Target, a toxin from Hyphomicrobiales (the sequence may be one domain of it): MLVNITGDSLSLHGFEWDELKRSVNVQKHGIDFTDAIRVFEDDRAISVRTYSGSDSVRWVTVGLVDGRLVAVIHAQRNDRTRIISARAARNEEHKVYGPP
Starting design, a minibinder of 93 residues: MLMTLAFRGKDYIVSAVVDLDTRILSDVQILESDGEFDPIEMEFNLSPETIEKLRNFLDLSEEEQDRLLSRILERTASAGRAVVEMQRKGYKP

Co-folded model of the target and the binder:
Amino acid sequence: MLVNITGDSLSLHGFEWDELKRSVNVQKHGIDFTDAIRVFEDDRAISVRTYSGSDSVRWVTVGLVDGRLVAVIHAQRNDRTRIISARAARNEEHKVYGPP
Amino acid sequence: MLMTLAFRGKDYIVSAVVDLDTRILSDVQILESDGEFDPIEMEFNLSPETIEKLRNFLDLSEEEQDRLLSRILERTASAGRAVVEMQRKGYKP
Repeated sequence: MLVNITGDSLSLHGFEWDELKRSVNVQKHGIDFTDAIRVFEDDRAISVRTYSGSDSVRWVTVGLVDGRLVAVIHAQRNDRTRIISARAARNEEHKVYGPP
Repeated sequence: MLMTLAFRGKDYIVSAVVDLDTRILSDVQILESDGEFDPIEMEFNLSPETIEKLRNFLDLSEEEQDRLLSRILERTASAGRAVVEMQRKGYKP
């Protein structure tokens, strides 16, 4: 199963991540990347373009996972979506997503 | 197929582009009474049901057309204003 936030059919190749970062994310935020990618199944999810400190382009996708609003930070890497981190949405991201 | 949608709210005009094949709404712009914004760098999906109504837009009554556009673009404007405010405050993901 492949999900692409840009809607490009070439992105059907899926997701990737660093396994150490996946483990750290569970410890810090209680969210496994394997669950976080379901944010892209939320038909109301919103993606906002942002920048890292290295000027690389990243996105934050805000959406529901298991009834909980999460923010997933990701970047496009070739034909895959790289998951960088995932956490509970903050107040500002709740305002972007809006009421259910 | 790309559609450009526009909606006139109380104190603003909002526009966006919808790609009917990918269901992605993007290229969001909001014009308020005292200025213009650059395009807001955000995207979101529209439901398959909404896309189907857009594909049949010209078959809708004028009232149905207005309701559809207001539903899509009022949310778009609300989210866009929140994104602008978030970024103005120095948003760090």

Before we touch anything, let's look at the site. On the target, a stretch of strand runs from I46 to T50, with W59 and V60 on strands close to it. Beside them lie the loop D42 to A45 and a helix carrying E92, E93, K95, V96 and Y97. So the surface is mixed: greasy patches at I46, V48, W59, V60 and V96, with charges scattered around them.

The starting binder meets this surface with three regions. The first is its sixth strand and the loop leading into it. There E41 and E43 pair backbone to backbone with the target's R49 and S47, E43 also lies against W59, and F44 rests on I46. The second is its second helix, where A82, V83 and M86 cover V96, while R75 reaches the backbone of R44 and Y97. The third is its tail, where Y91 and P93 sit against V60, Y91 hydrogen-bonds to E93, and the backbone of K92 bonds to R90. Away from these, R23 on the third strand forms a salt bridge with the target's D43.

One caution covers everything below: the structures are models, and each verdict comes from computed interface predictions, not from measured binding. The reference is always the best design so far, and each round changes it by one mutation.

## Round 1: R23F

Problem: R23 sits on the binder's third strand. The mutation trades a long, positively charged side chain for a flat, greasy aromatic one. Give me a call on R23F: keep, cut, or indifferent?

Solution: Cut; binding is predicted to worsen by a wide margin. In the reference, R23 forms a salt bridge with the target's D43. With F23 the model no longer settles on a dependable arrangement, so there are no new contacts to read. A likely reason is that phenylalanine has no charge to offer an aspartate. The starting design remains the reference.

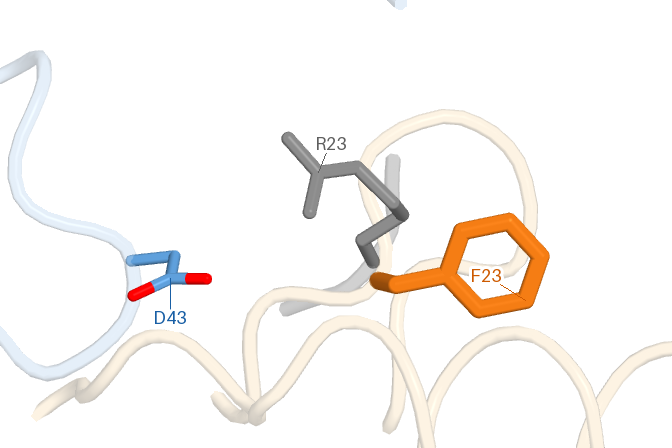
Close-up of R23F near the target's D43, with the old side chain in gray, the new one in orange and the target's residue in blue. Dashes in these pictures mark polar contacts in a single prediction; a bond that most other predictions lack is treated as absent in the text.

## Round 2: E41K

Problem: E41 lies in the loop just ahead of the binder's sixth strand. The mutation reverses its charge, from negative to positive. Explain whether the E41K variant gains or loses affinity for the target compared with the reference.

Solution: Neither; affinity is predicted to hold about level. E41 pairs backbone to backbone with the target's R49 and lies against it, and K41 does both as well. You might expect a lysine to suffer beside an arginine. Perhaps the prediction is flat because the backbone pairing, which doesn't depend on the side chain's charge, is kept. The reference is unchanged.

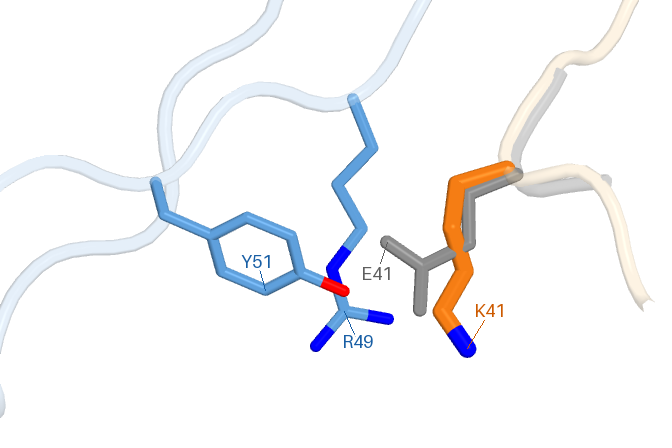
Close-up of E41K, with the target's R49 and Y51 drawn.

## Round 3: N45I

Problem: N45 is at the far end of the binder's sixth strand. The mutation replaces a small polar amide with a branched, greasy side chain. Assume N45I were introduced. Is binding to the target predicted to drop?

Solution: Yes, and the predicted drop is large. N45 has only a slight touch on the target's D43 and A45, yet with I45 the model loses any reliable pose. The inference is one of polarity: isoleucine can't hydrogen-bond through its side chain, which is a poor match for a spot beside an aspartate. So faint a contact doesn't fully account for so large a fall. The mutation is dropped.

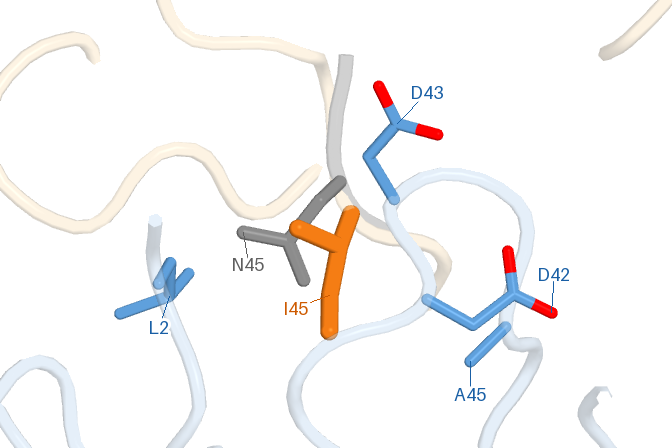
Close-up of N45I, with the target's L2, D42, D43 and A45 drawn.

## Round 4: N45L

Problem: We stay at position 45 and change the shape of the greasy side chain, this time to leucine, which branches one carbon further out. Is the N45L variant worth pursuing for binding?

Solution: No, it is predicted to bind far worse. The starting point is the same light touch on D43 and A45, and again no trustworthy pose comes back. Two greasy residues of different shape now fail alike in the model, which suggests that the loss of polarity matters more than the exact shape. The reference stays where it was.

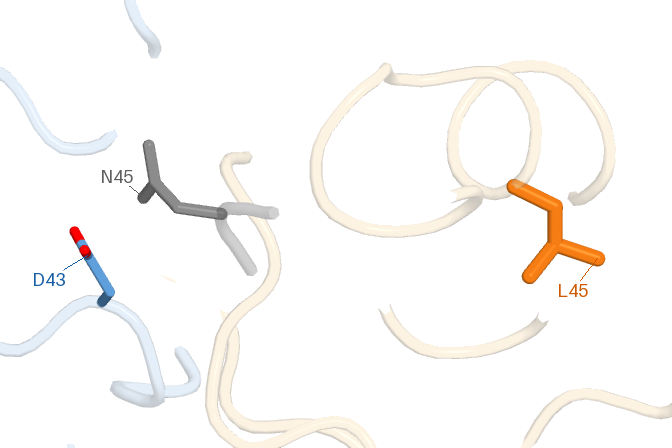
Close-up of N45L, the variant laid onto the earlier design's pose, with the target's D43 drawn.

## Round 5: D38Y

Problem: D38 is on the binder's fifth strand. The mutation swaps a small, negatively charged side chain for a large aromatic one with a hydroxyl. Does the D38Y variant weaken or strengthen the association of the binder with the target?

Solution: It strengthens it, by a plain margin in the prediction. Now look for the reason, and notice how little there is to find. Neither D38 nor Y38 has a steady contact with the target. Elsewhere, the helix residue A79 now rests on the target's V96, while the salt bridge from R23 to D43 disappears. One contact gained and one lost don't explain the improvement, so we leave the cause open. D38Y is carried forward, and the design that contains it becomes the reference.

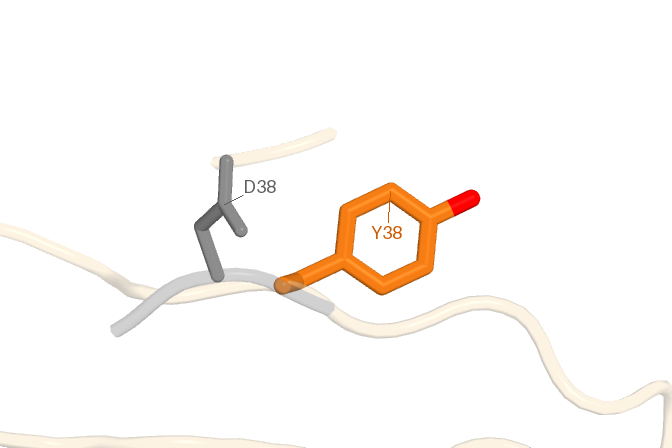
Close-up of D38Y, where no target residue is close enough to be drawn.

## Round 6: E43L

Problem: E43 is in the middle of the contacting stretch of the sixth strand. The mutation removes a negative charge and puts a greasy side chain in its place. Imagine a version of this binder that differs from the reference only by E43L. How would its affinity for the target compare?

Solution: It has higher predicted affinity than the reference, again by a plain margin. E43 pairs through its backbone with the target's S47 and lies against W59. L43 keeps both and adds packing on S47. The likely reason is that a nonpolar side chain suits the face of a tryptophan better than a charged one does. Neighbors shift too: the bridge from R23 to D43 returns, M42 settles on V48, and the side chain of N45 hydrogen-bonds to the backbone of F40. E43L joins D38Y in the new reference.

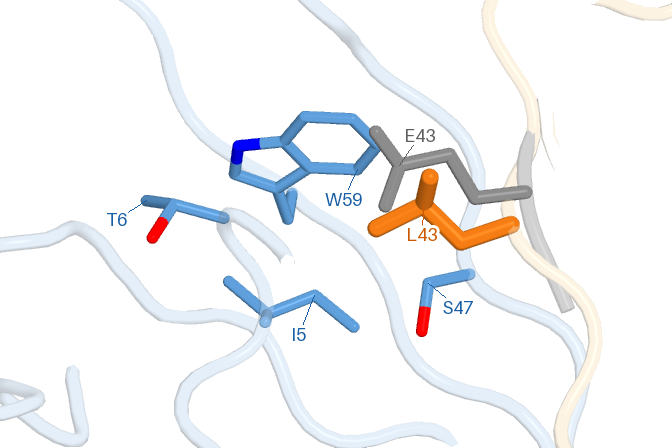
Close-up of E43L, with the target's I5, T6, S47 and W59 drawn.

## Round 7: F44G

Problem: F44 is next along the sixth strand. The mutation strips the side chain away altogether, leaving glycine. Give me a call on F44G: keep, cut, or indifferent?

Solution: Cut; binding is predicted to worsen greatly. F44 lies against the target's I46, and with G44 the model finds no pose it can stand behind. Glycine has no side chain with which to cover an isoleucine, and that is the probable cause. The reference holds.

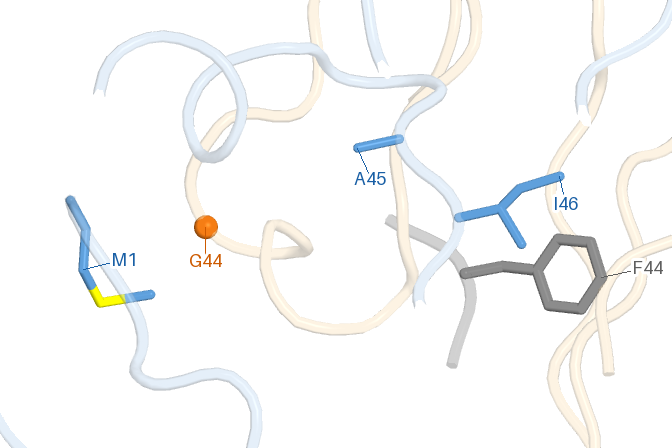
Close-up of F44G, the variant laid onto the earlier design's pose, with the target's M1, A45 and I46 drawn.

## Round 8: F44Q

Problem: Suppose we give position 44 some bulk again, but make it polar: glutamine, with an amide at its tip. Explain whether the F44Q variant gains or loses affinity for the target compared with the reference.

Solution: It loses affinity, and heavily, according to the prediction. The contact at stake is still the one between F44 and I46, and with Q44 the modelled complex again becomes unreliable. Size alone doesn't seem to be enough. A polar amide is a weak partner for a greasy isoleucine, which would fit both this round and the last. The mutation isn't kept.

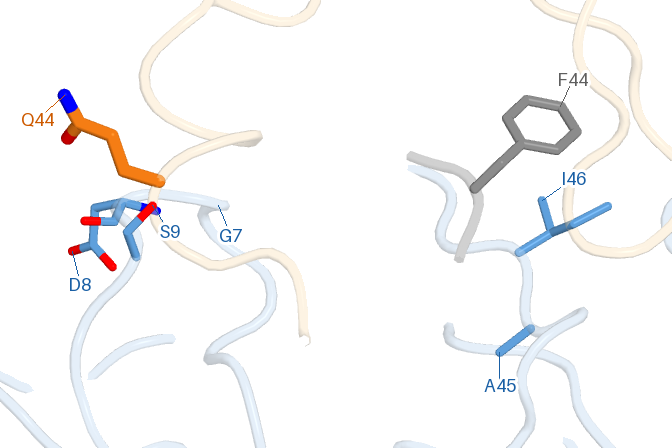
Close-up of F44Q, the variant laid onto the earlier design's pose, with the target's G7, D8, S9, A45 and I46 drawn.

## Round 9: F37P

Problem: F37 is on the fifth strand, next door to Y38. The mutation replaces an aromatic ring with proline, a residue that usually sits awkwardly in a strand. Assume F37P were introduced. Is binding to the target predicted to drop?

Solution: No, it is predicted to stay about level. Neither F37 nor P37 has a steady contact with the target, so there is little at the interface to lose. That says nothing about whether the binder itself folds as well, which is a separate question. The reference doesn't move.

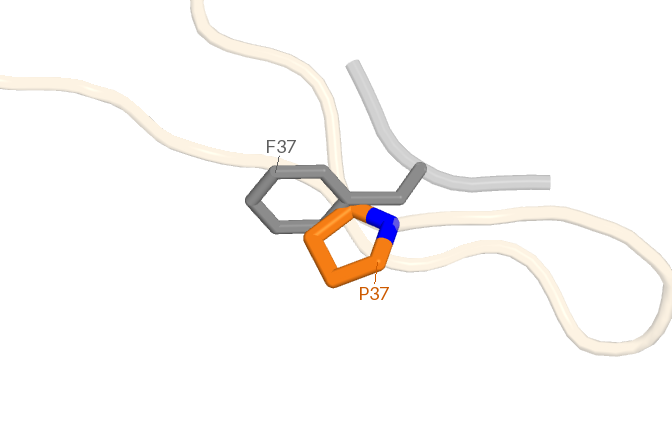
Close-up of F37P, where no target residue is close enough to be drawn.

## Round 10: E85H

Problem: E85 is on the binder's second helix. The mutation takes away a negative charge and brings in an imidazole ring. Is the E85H variant worth pursuing for binding?

Solution: No, it is predicted to bind far worse. Yet neither E85 nor H85 holds a steady contact with the target. The changes are elsewhere: N45 loses its hydrogen bond to the backbone of F40, and Y91 comes away from V60, while the backbone of P93 gains a hydrogen bond to R90. Losing the glutamate's negative charge may matter on a surface that includes K95, but the contacts don't settle it. The mutation is set aside.

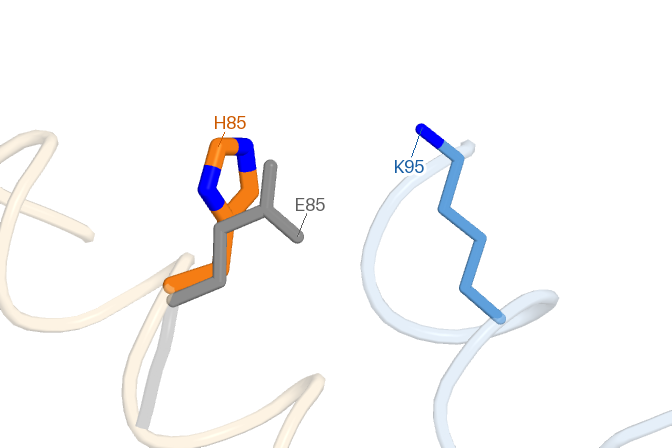
Close-up of E85H, with the target's K95 drawn.

## Round 11: M42T

Problem: M42 opens the sixth strand. The mutation swaps a long, flexible, greasy side chain for a short one with a hydroxyl. Does the M42T variant weaken or strengthen the association of the binder with the target?

Solution: It weakens it, by a plain margin in the prediction. M42 rests firmly on the target's V48. T42 has only a glancing touch on I46, S47 and V48. Threonine is shorter and less greasy, so it probably covers the valine less well. The reference keeps its methionine.

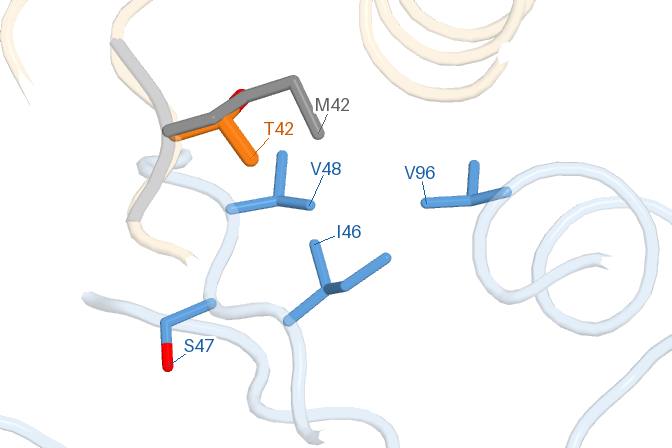
Close-up of M42T, with the target's I46, S47, V48 and V96 drawn.

## Round 12: F44E

Problem: Back to position 44, now with a full negative charge in place of the aromatic ring. Imagine a version of this binder that differs from the reference only by F44E. How would its affinity for the target compare?

Solution: It has far lower predicted affinity than the reference. The packing of F44 on I46 is once more what we start from, and E44 yields no dependable pose. Missing, polar or charged, every replacement tried here lacks a large greasy surface, and that is the simplest reading of all three. Phenylalanine remains.

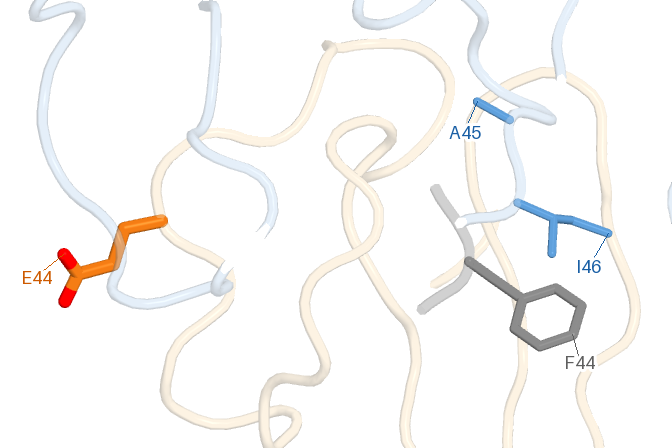
Close-up of F44E, the variant laid onto the earlier design's pose, with the target's A45 and I46 drawn.

## Round 13: S47D

Problem: The binder's own S47, not to be confused with the target's S47, lies in the loop after the sixth strand. The mutation gives it a negative charge. Give me a call on S47D: keep, cut, or indifferent?

Solution: Indifferent; predicted binding is flat. The binder's S47 lies against the target's D43, and D47 does the same. Two aspartates side by side should repel, but the binder's L46 also gains a backbone-to-backbone hydrogen bond with D43. Perhaps the two effects offset each other. The reference goes on with serine.

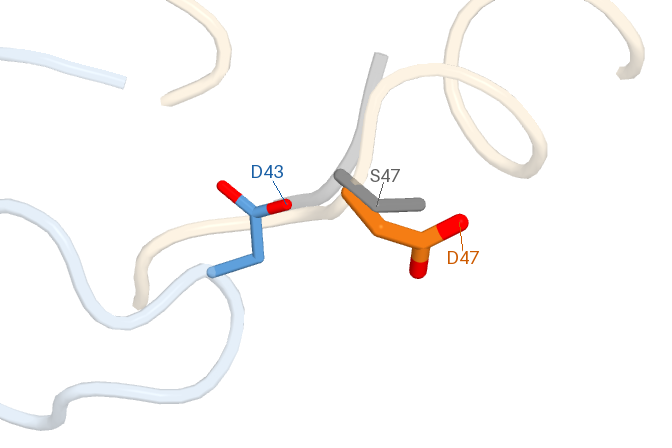
Close-up of S47D, with the target's D43 drawn.

## Round 14: D19E

Problem: D19 is on the binder's second strand. The mutation keeps the negative charge and lengthens the side chain by one carbon. Explain whether the D19E variant gains or loses affinity for the target compared with the reference.

Solution: Neither; affinity is predicted to be about the same. Neither D19 nor E19 has a steady contact with the target. With the charge preserved and no contact to disturb, a flat result is what you would expect. The reference is untouched.

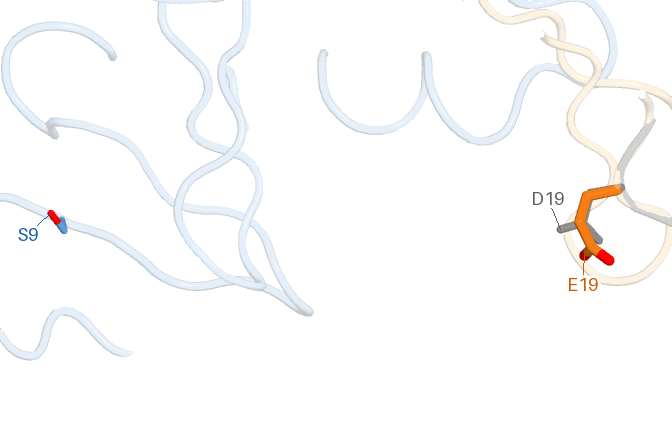
Close-up of D19E, with the target's S9 drawn.

## Round 15: Q87K

Problem: Q87 is near the end of the second helix. The mutation exchanges a neutral amide for a longer, positively charged side chain. Assume Q87K were introduced. Is binding to the target predicted to drop?

Solution: No, it is predicted to stay roughly level. Q87 only grazes the target's V48 and R49, while the side chain of K87 hydrogen-bonds to the backbone of R49. Here is a useful surprise: a new hydrogen bond appears and the prediction doesn't improve. Placing a positive charge near an arginine may cancel the benefit. Glutamine stays in the reference.

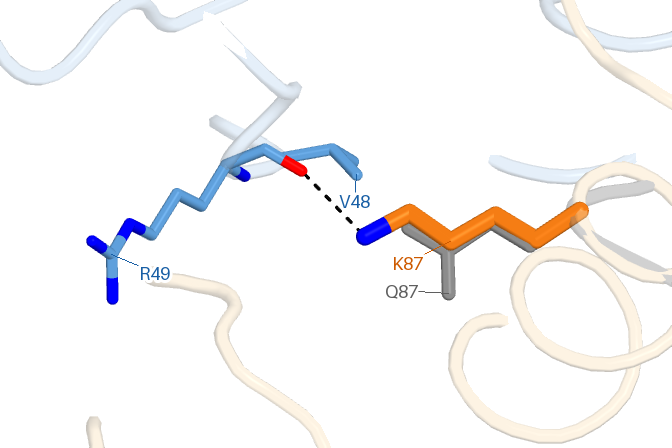
Close-up of Q87K, with the target's V48 and R49 drawn.

## Round 16: L46H

Problem: L46 is in the loop just after the sixth strand. The mutation replaces a greasy side chain with a polar aromatic ring. Is the L46H variant worth pursuing for binding?

Solution: No, it is predicted to bind far worse. L46 makes only a faint contact with the target's D43, and with H46 the model can't commit to a pose. The loss of a greasy side chain is a plausible factor, but so slight a contact doesn't explain so large an effect. The reference is kept.

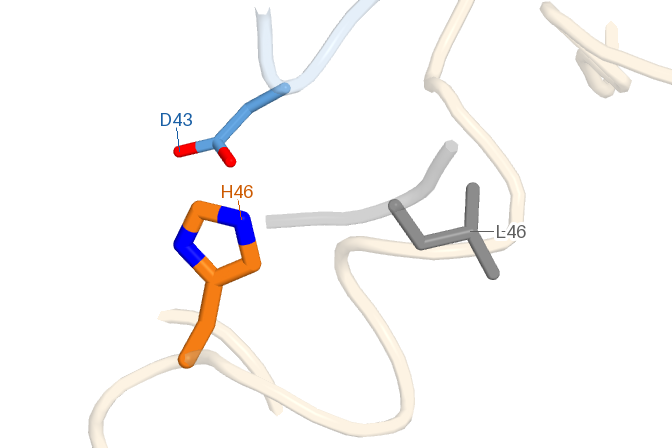
Close-up of L46H, the variant laid onto the earlier design's pose, with the target's D43 drawn.

## Round 17: M86E

Problem: M86 is on the second helix. The mutation puts a negative charge where there was a long, greasy side chain. Does the M86E variant weaken or strengthen the association of the binder with the target?

Solution: It weakens it severely, as modelled. M86 lies across the target's E92 and V96, and with E86 no convincing pose survives. A glutamate beside V96 gives up greasy contact, and beside E92 it brings like charges together, so charge is the likely culprit. The methionine stays.

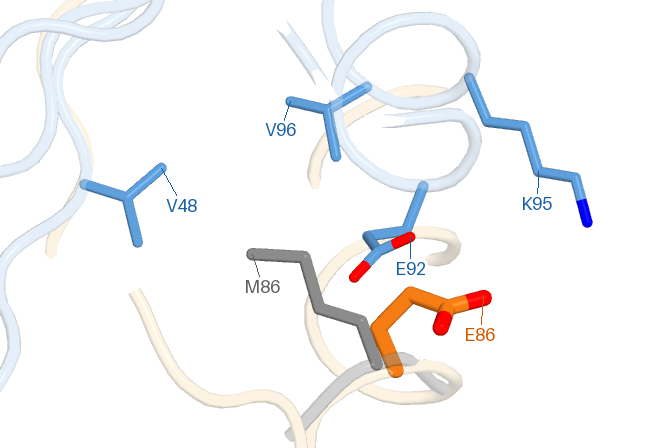
Close-up of M86E, with the target's V48, E92, K95 and V96 drawn.

## Round 18: L43Q

Problem: We return to position 43, where the reference now has leucine. The mutation makes it polar but leaves it uncharged. Imagine a version of this binder that differs from the reference only by L43Q. How would its affinity for the target compare?

Solution: It has lower predicted affinity than the reference, by a plain margin. Q43 keeps the backbone pairing with the target's S47 and the contact with W59, but loses the packing on S47. The bridge from R23 to D43 goes as well, along with the hydrogen bonds from N45 to the backbone of F40 and D42. A polar side chain probably suits the tryptophan less well than a greasy one, in line with what glutamate showed here. Leucine remains.

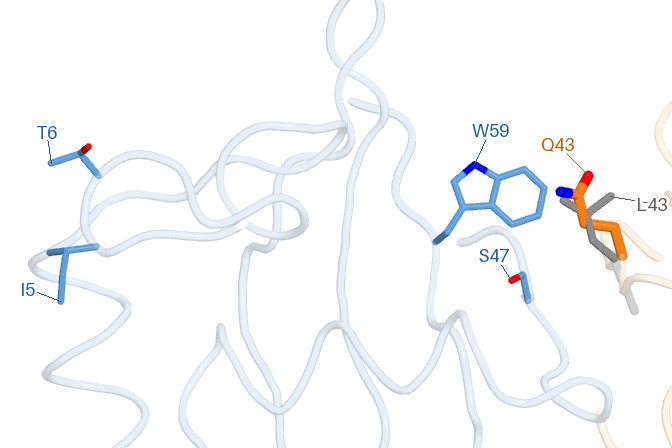
Close-up of L43Q, with the target's I5, T6, S47 and W59 drawn.

## Round 19: L46I

Problem: One more look at position 46, this time exchanging one greasy side chain for another of the same size, branched closer to the backbone. Give me a call on L46I: keep, cut, or indifferent?

Solution: Indifferent; binding is predicted to be flat. L46 and I46 both touch the target's D43 only lightly. Set beside the histidine result, this suggests that the position wants a greasy residue and isn't fussy about its shape. The reference stands.

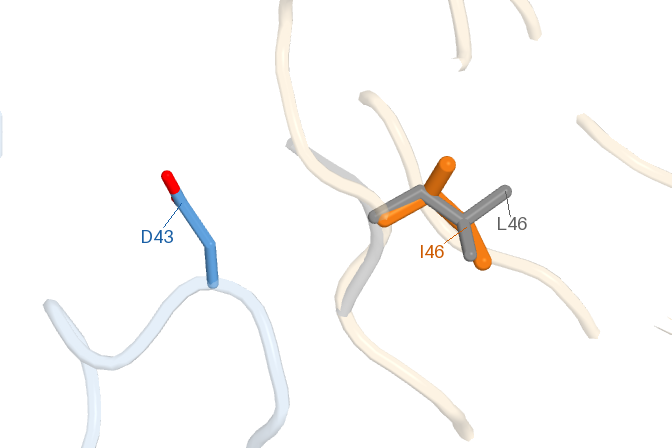
Close-up of L46I, with the target's D43 drawn.

## What this target wants from a binder

The overall best is the starting design with D38Y and E43L, predicted to be far better than where we began: MLMTLAFRGKDYIVSAVVDLDTRILSDVQILESDGEFYPIEMLFNLSPETIEKLRNFLDLSEEEQDRLLSRILERTASAGRAVVEMQRKGYKP

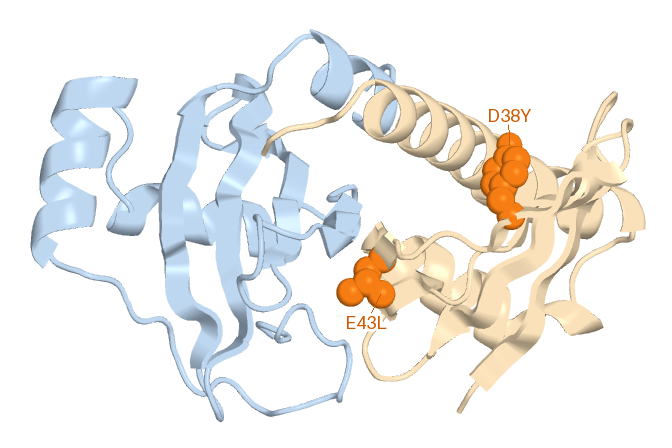
The whole final complex, with the target in pale blue, the binder in pale orange and the side chains that differ from the start shown as orange spheres.

The sixth strand carries most of what these rounds teach. At position 44 the predictions favor phenylalanine against the target's I46, and glycine, glutamine and glutamate all fail there. At 43 they favor leucine over glutamate or glutamine beside W59, and at 42 methionine over threonine on V48. Position 45 is the exception in this greasy row: asparagine is favored near D42 and D43, and isoleucine and leucine are to be avoided. Just beyond, position 46 accepts leucine or isoleucine but not histidine.

On the second helix, the predictions favor methionine at 86, facing V96 and E92, and warn against a negative charge there. They also favor keeping E85, though the contacts don't say why. R23 looks better than phenylalanine opposite D43, but its salt bridge vanished in the round where D38Y improved the prediction, so the bridge alone can't be what matters. The benefit of D38Y itself remains unexplained.

Positions 19, 37, 41, 47 and 87 tolerate the single changes tried, which makes them poor places to look for large gains. R75, A79, A82, V83, Y91, K92 and P93 all touch the target in the final model but were never varied, so their importance is still an open question. In short, the predictions favor greasy side chains over I46, V48, W59 and V96, a polar one beside the D42 and D43 loop, and no polar or charged replacements in the greasy core.